# An antibody Fv against a RusA family endodeoxyribonuclease

Target, a RusA family crossover junction endodeoxyribonuclease from Roseobacteraceae: MNDDVFHEVTLPLEFMVSGTPVSLQGSPKSKSAWKQEVRKAVHATVPEGAWLFEHKISVTIYDFPADTPAGDVDNIVKVILDAMNGTVYADDNQVARVAVQRFLPEEVANFTDPPNVVAKAMAIGDPPFVFIRVSDDPIGEAQ

Starting Fv: VH: QVQLVQSGAELKKPGSSVKVSCKASGYTFTSSATNWVKQAPGQGLEWIGRIGFNTGATHYNQDFKDKATLTVDKSTNTAYMELSSLRSEDTAVYYCARFENVYFLDWGQGTLVTVSS VL: DIQMTQSPSTLSASVGDRVTITCKASENIDNDLSWYQQKPGKAPKLLIYGASRLQTGVPSRFSGSGSGTDFTLTISSLQPDDFATYYCGQDSYSPWTFGQGTKVEVK

The predicted pose of the binder on its target:
Amino acid sequence: MNDDVFHEVTLPLEFMVSGTPVSLQGSPKSKSAWKQEVRKAVHATVPEGAWLFEHKISVTIYDFPADTPAGDVDNIVKVILDAMNGTVYADDNQVARVAVQRFLPEEVANFTDPPNVVAKAMAIGDPPFVFIRVSDDPIGEAQ
Amino acid sequence: QVQLVQSGAELKKPGSSVKVSCKASGYTFTSSATNWVKQAPGQGLEWIGRIGFNTGATHYNQDFKDKATLTVDKSTNTAYMELSSLRSEDTAVYYCARFENVYFLDWGQGTLVTVSS
Amino acid sequence: DIQMTQSPSTLSASVGDRVTITCKASENIDNDLSWYQQKPGKAPKLLIYGASRLQTGVPSRFSGSGSGTDFTLTISSLQPDDFATYYCGQDSYSPWTFGQGTKVEVK
């Protein structure tokens, strides 16, 4: 008997997306491919048919490039959020906070005593990748 | 079936070395480190170290820094662990493991290394 | 290093029993705790991740709870396939560390 029952997904939701994030200024094809990678990572972490979050959420994005990228760090945000719309949350207005930070390889090598979330990403990831955390505690994360 | 395929069992004499391979089969995989874990007979799990597949960056458990050397070959999607100066206490099953995502940890089938006295 | 302490080390149980295994981390690890099942001659198999999230294909009789430093794996009604050794582990801080294991054996 298959007794895998749908279970509630709790926050924080954390996942990794392999590769270099595509900027808002990327081609439609490259943006679509990157959105598919984001959605694939979500589905690998969250069971199919899991509930969409319906309350306010905070999204933290940590970018770990393999080398120094040319573009501004904020240009990667919109494509990632668009990919999560309909898979993590139903409406962009639920996103009350976005934090994005890029960690260059040399910065990672010199980073002592990183915050717990960054330490986790550094311990398991191999650049290039993006680490994404969705939480419902925007005030607490600011600390 | 196992998604990470390790090389076969090895029987070695004390003082020699052994190189264990771990190849990802059927997966495109670039964003997560390859970890190596030792399990001596009847014992628990002991982390040896990890290597970044794209960067080649290594981090070792202090207890293994003079015993194990980790390398990767990106062209064959294969990670390697070499154990040097083998002794009887190195007899164990050695696993490779990789994260598909933050939580999804895939394990190889294990490689038995026996160091005969 | 983060020490992971499991209790009990060995547990004798019968089919149908409710089994509870605990794991304590020496420092706060939020919900970065996984549970593994291992049978003789096989690699560990992920059961629970994120302290409470069931891996795909794992029966719903398995459940996990806890956060911070104290975590619990529960098997609501033990089945013959569940006699195995169980490990907790944290994999977010280097070095990656595991509990010493809990062997669940037939009574």

Numbering is sequential along each chain, not an antibody scheme. Binder residues are marked VH or VL; all others are the target's.

The site spans a strand from Leu13 to Ser18, a helix from Asn116 to Ile124, the loop after it, and a second helix bearing Ala44 and Thr45. Initially, VH CDR-H3 lies against the strand and the second helix, CDR-H1 and CDR-H2 meet the region around Asp126, and VL reaches Pro12, Asn116 and Lys120.

All structures and outcomes here are computed, so each verdict reflects a model's view of the interface rather than an experiment. Each design is compared with the parent, the best design up to that point.

## The VL edge and the CDR-H3 tip

With tyrosine in place of VL Ser52 and threonine in place of VL Tyr93, the first design is predicted to bind worse. Ser52 has no consistent target contact, while Tyr93 packs against Asn116 and hydrogen bonds to it. Losing that ring may matter, but the variant cannot be placed reliably, so the cause is uncertain. The starting Fv remains the parent.

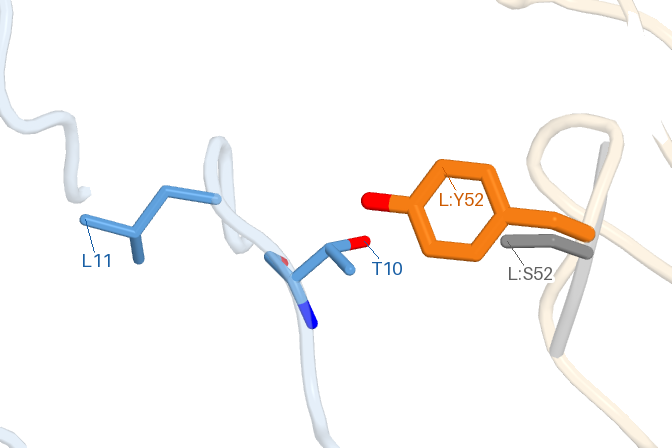
Tyrosine in place of VL Ser52, overlaid on the parent's pose near target Thr10 and Leu11, with the old side chain gray, the new one orange and target residues blue. In every panel, a dashed line is a polar contact in that particular model; the text follows the consensus of the predictions, so the two can differ.

Glutamine in place of VH Phe29, together with phenylalanine in place of VH Val102, is expected to enhance affinity greatly. Val102 lies against Glu14, Phe15 and Phe131. The larger ring gives up Phe15 but adds Met16, Val117, Lys120, Ala121 and Ile124, and its backbone hydrogen bonds to Lys120. It appears to fill a largely hydrophobic pocket between strand and helix. Gln29 only grazes the strand, where Phe29 had no stable contact, so the ring is the likelier cause. Both replacements carry forward.

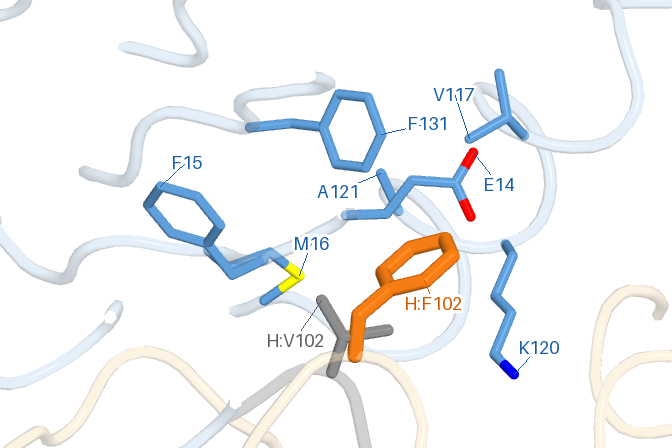
Phenylalanine in place of VH Val102, with target Glu14, Phe15, Met16, Val117, Lys120, Ala121 and Phe131.

The next design has serine in place of VH Thr30 and valine in place of VH Phe102, and the modelled interface deteriorates. Valine retreats to Glu14, Phe15 and Phe131, losing the helix, while position 30 loses its backbone hydrogen bond to Ser18. This fits the idea that the pocket needs bulk, although the replacements are not separated. The parent stays.

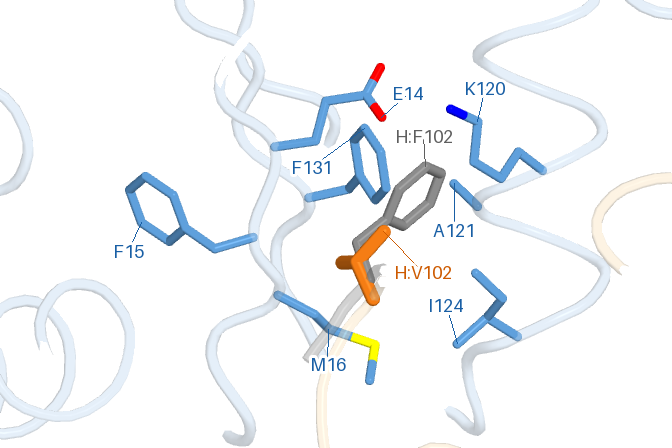
Valine in place of VH Phe102, among target Glu14, Phe15, Met16, Lys120, Ala121, Ile124 and Phe131.

## Around Asn116, Lys120 and Ser18

Lysine in place of VH Ala57 and glycine in place of VL Asp32 are predicted to improve binding. Neither residue at VH 57 engages the target consistently. Glycine gives up the salt bridge from Asp32 to Lys120 and just brushes Asn116, but new hydrogen bonds form nearby: the VL Ile29 backbone and VL Ser92 to Asn116, and VL Tyr93 to the Pro114 backbone. Removing the side chain may let these loops settle closer. Although VH loses some bonds to Ser18 and Asp126, this becomes the parent.

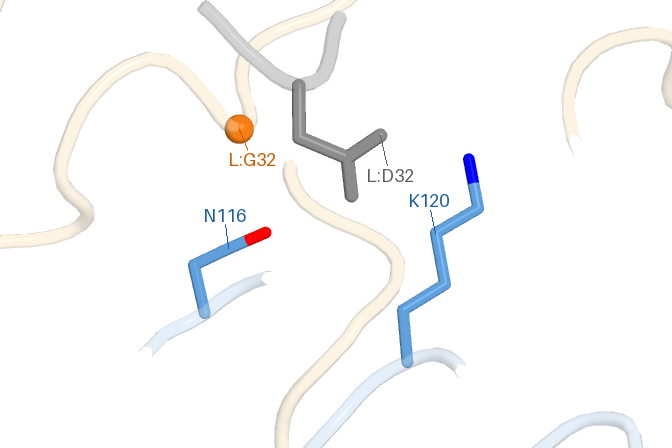
Glycine in place of VL Asp32, beside target Asn116 and Lys120.

Putting serine in place of VH Thr30 and glutamate in place of VL Asp91 is expected to help. Both residues at VH 30 only skim Ser18, and Glu91 loses the salt bridge that Asp91 makes with Lys120, so the direct contacts do not explain the gain. Nearby, VH Gln29 gains a hydrogen bond to the Met16 backbone, and the VH Ser31 backbone gains one to Ser18. Both replacements are kept.

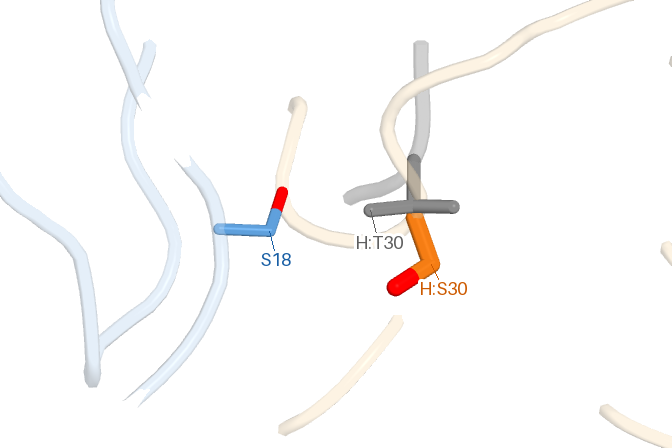
Serine in place of VH Thr30, next to target Ser18.

## Along the helix from Asn116 to Ile124

A design with asparagine in place of VH Ser30 and asparagine in place of VH Phe99 is predicted to bind worse. Position 30 remains at the fringe of Ser18. Phe99 packs against Lys120 and Ile124, whereas Asn99 offers only a hydrogen bond to the Ile124 backbone. The pose shifts, and VH Ala33 loses its own backbone bond to Ile124. A small polar group is probably a poor substitute for the ring on this nonpolar surface. Neither replacement is kept.

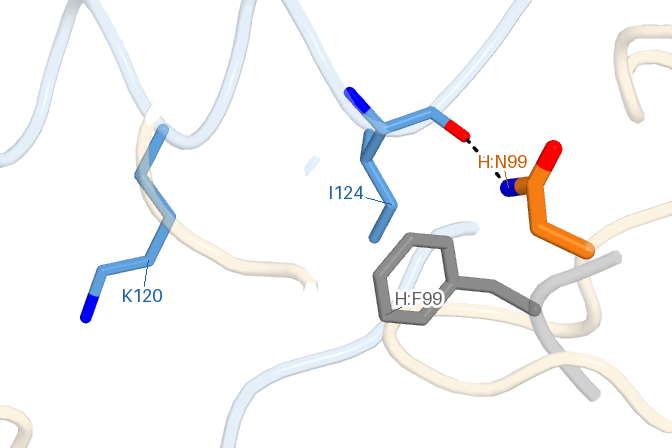
Asparagine in place of VH Phe99, with target Lys120 and Ile124.

Tyrosine in place of VH Thr28, paired with leucine in place of VL Ser92, is expected to reduce affinity. Tyr28 loses threonine's faint contact with Ala44. Leu92 packs against Asn116 and Lys120 but cannot make serine's side-chain hydrogen bond to Asn116, and the bonds from VL Ile29 and VL Asp30 to that residue also vanish. This suggests that Asn116 prefers small polar partners. The parent is unchanged.

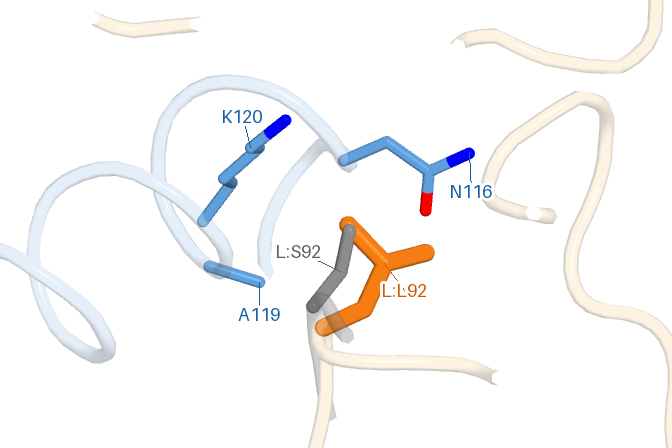
Leucine in place of VL Ser92, near target Asn116, Ala119 and Lys120.

The modelled interface also deteriorates with lysine in place of VH Arg50 and isoleucine in place of VL Thr56. Lysine preserves the hydrogen bond to the Ala123 backbone but not arginine's packing there. Ile56 trades a glancing contact with His7 for packing on Pro47, and CDR-H1 loses hydrogen bonds to Met16 and Ser18. Charge alone may be insufficient at VH 50, and the design is dropped.

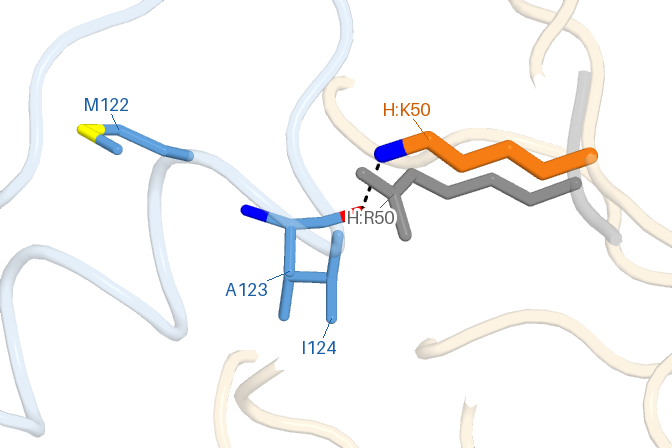
Lysine in place of VH Arg50, beside target Met122, Ala123 and Ile124.

Phenylalanine in place of VH Arg50 and methionine in place of VL Arg53 are predicted to impair binding. Phe50 packs against Met122 and Ala123 without the backbone hydrogen bond. Met53 rests on Val9 and Pro47, giving up arginine's bonds to Thr10 and Pro12. The pose moves, and CDR-H1 again loses bonds to the strand. Arginine plausibly suits both positions because it can both pack and donate hydrogen bonds to exposed carbonyls. Both arginines stay.

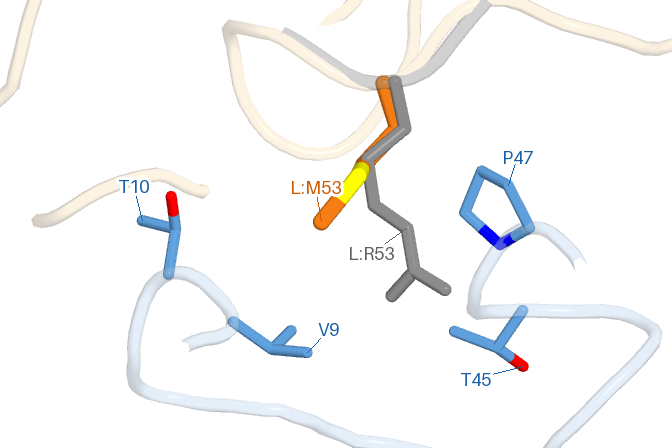
Methionine in place of VL Arg53, with the old binder overlaid on the new pose, near target Val9, Thr10, Thr45 and Pro47.

With glycine in place of VH Phe53 and arginine in place of VL Gly32, the Fv is predicted to bind far worse. Gly53 retains the backbone bond to Asp126. Arg32 packs against Asn116, which glycine only brushes, but the pose shifts and VH Phe99 loses Lys120. A long, positive side chain may crowd the helix near that lysine, or glycine may loosen CDR-H2. The parent stands.

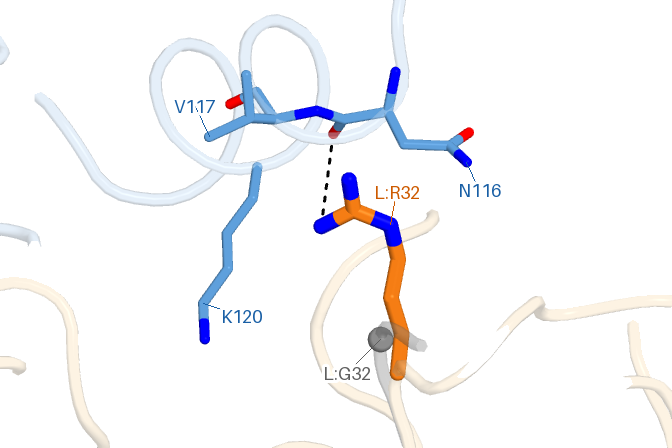
Arginine in place of VL Gly32, with target Asn116, Val117 and Lys120.

## CDR-H1 and CDR-H3 against the strand

Phenylalanine in place of VH Gln29, along with glutamine in place of VH Phe104, is expected to enhance affinity. Gln29 hydrogen bonds to the Met16 backbone; the restored ring instead packs against Met16, Val17, Ser18, Ile124, Gly125 and Phe129, and VH Ser30 gains a bond to Ser18. Phe29 has no stable contact in the starting Fv, so its value seems to depend on the intervening replacements. Gln104 merely grazes Ala44, while Phe104 in the parent has no lasting contact. The pair forms the new parent.

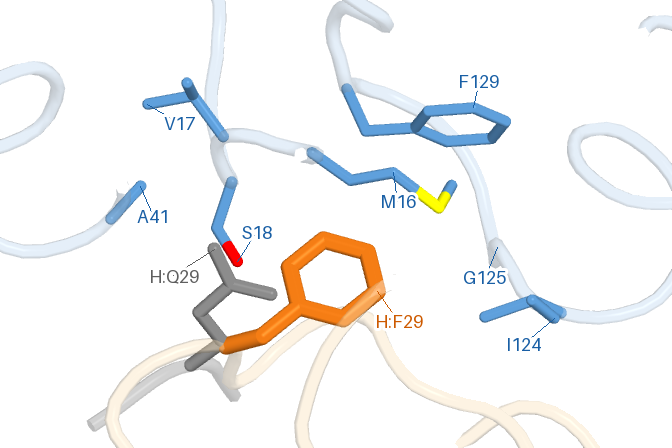
Phenylalanine in place of VH Gln29, with target Met16, Val17, Ser18, Ala41, Ile124, Gly125 and Phe129.

Leucine in place of VH Asn101 and leucine in place of VH Phe102 are expected to hurt badly. Leu101 packs against Ala44 instead of hydrogen bonding to its backbone. Leu102 keeps the ring's contacts except Ile124, yet VH Phe29 comes away from Met16, Val17 and Ser18. Either the lost bond or a less complete fit in the pocket could unsettle CDR-H1. Neither leucine is retained.

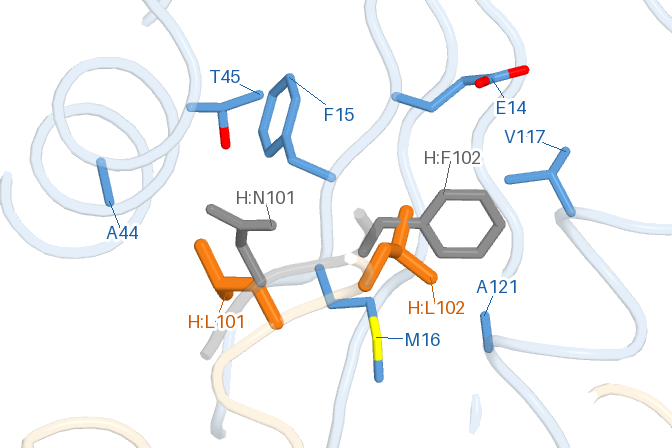
Leucines in place of VH Phe102 and VH Asn101, with target Glu14, Phe15, Met16, Ala44, Thr45, Val117 and Ala121.

When the design carries alanine in place of VH Ser32 and glycine in place of VH Phe102, the modelled interface deteriorates sharply. Position 32 touches Ile124 only lightly either way, but Gly102 keeps just a trace of contact with Met16. VH Tyr103 picks up Lys120 and Ile124 while losing its bonds to the Pro12 and Glu14 backbone. The vacated pocket is the likely cause, and the parent is retained.

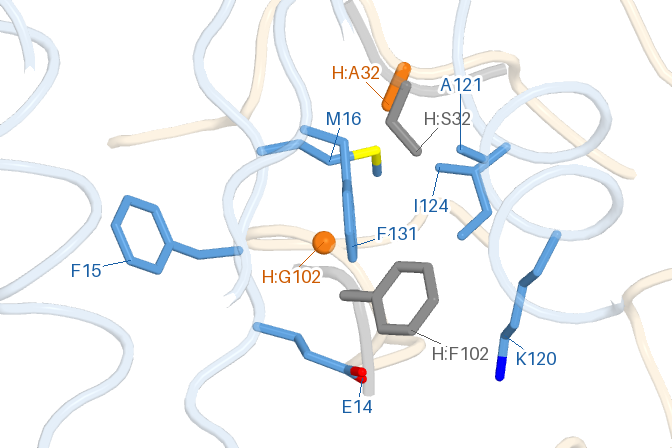
Glycine in place of VH Phe102 and alanine in place of VH Ser32, with target Glu14, Phe15, Met16, Lys120, Ala121, Ile124 and Phe131.

Arginine in place of VH Phe102, combined with histidine in place of VH Tyr103, is predicted to impair binding severely. In the parent, Phe102 fills the pocket, and Tyr103 hydrogen bonds to Pro12 and Glu14 and packs against Glu14 and Thr45. The variant has no dependable pose, so its contacts are unknown. Burying a charge in a hydrophobic pocket is generally costly, and histidine has less reach than tyrosine. This design is set aside.

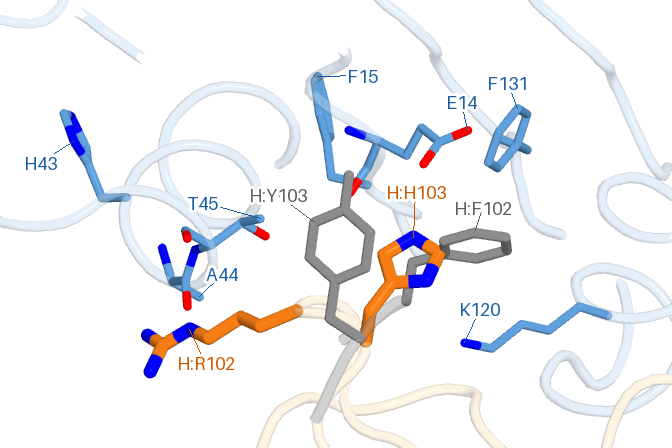
Arginine in place of VH Phe102 and histidine in place of VH Tyr103, overlaid on the parent's pose, with target Glu14, Phe15, His43, Ala44, Thr45, Lys120 and Phe131.

## What the target wants

The best design is the one that introduces VH Gln104 and restores VH Phe29: VH: QVQLVQSGAELKKPGSSVKVSCKASGYTFSSSATNWVKQAPGQGLEWIGRIGFNTGKTHYNQDFKDKATLTVDKSTNTAYMELSSLRSEDTAVYYCARFENFYQLDWGQGTLVTVSS VL: DIQMTQSPSTLSASVGDRVTITCKASENIDNGLSWYQQKPGKAPKLLIYGASRLQTGVPSRFSGSGSGTDFTLTISSLQPDDFATYYCGQESYSPWTFGQGTKVEVK

It also carries VH Ser30, Lys57 and Phe102, and VL Gly32 and Glu91. Its interface is modelled confidently, and it is predicted to bind far better than the starting Fv.

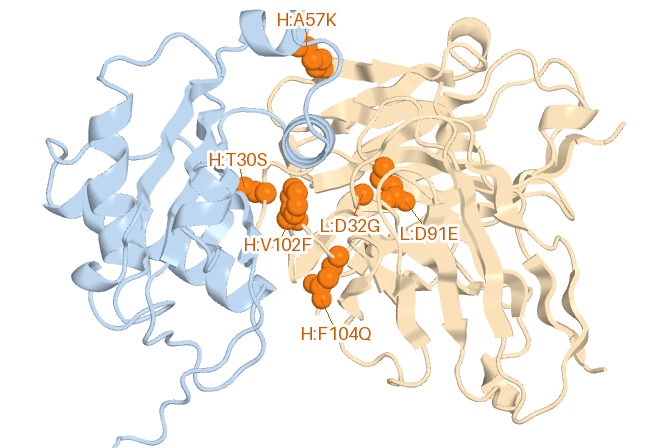
The final complex, with the target pale blue, the binder pale orange and side chains that differ from the start as orange spheres.

The predictions favor aromatic rings at the center: VH Phe102 in the pocket lined by Met16, Val117, Ala121, Ile124 and Phe131, VH Phe99 against Lys120 and Ile124, and VH Phe29 between the strand and Phe129. Around them, they favor hydrogen bonding: VH Ser30 and Ser31 at Ser18, VH Asn101 at Ala44, VH Tyr103 at Glu14, and VH Arg50 and VL Arg53 at exposed backbone. CDR-H2 holds Asp126 throughout the improved designs. Near Asn116, the favored residues are VL Gly32, a small polar VL Ser92 and VL Tyr93, while the salt bridges to Lys120 appear dispensable.

The modelled results argue against smaller or charged residues at VH 102, a bulky positive residue at VL 32, and exchanging the rim's hydrogen bonds for hydrophobic contact. Because replacements come in pairs, each single-position preference remains an inference.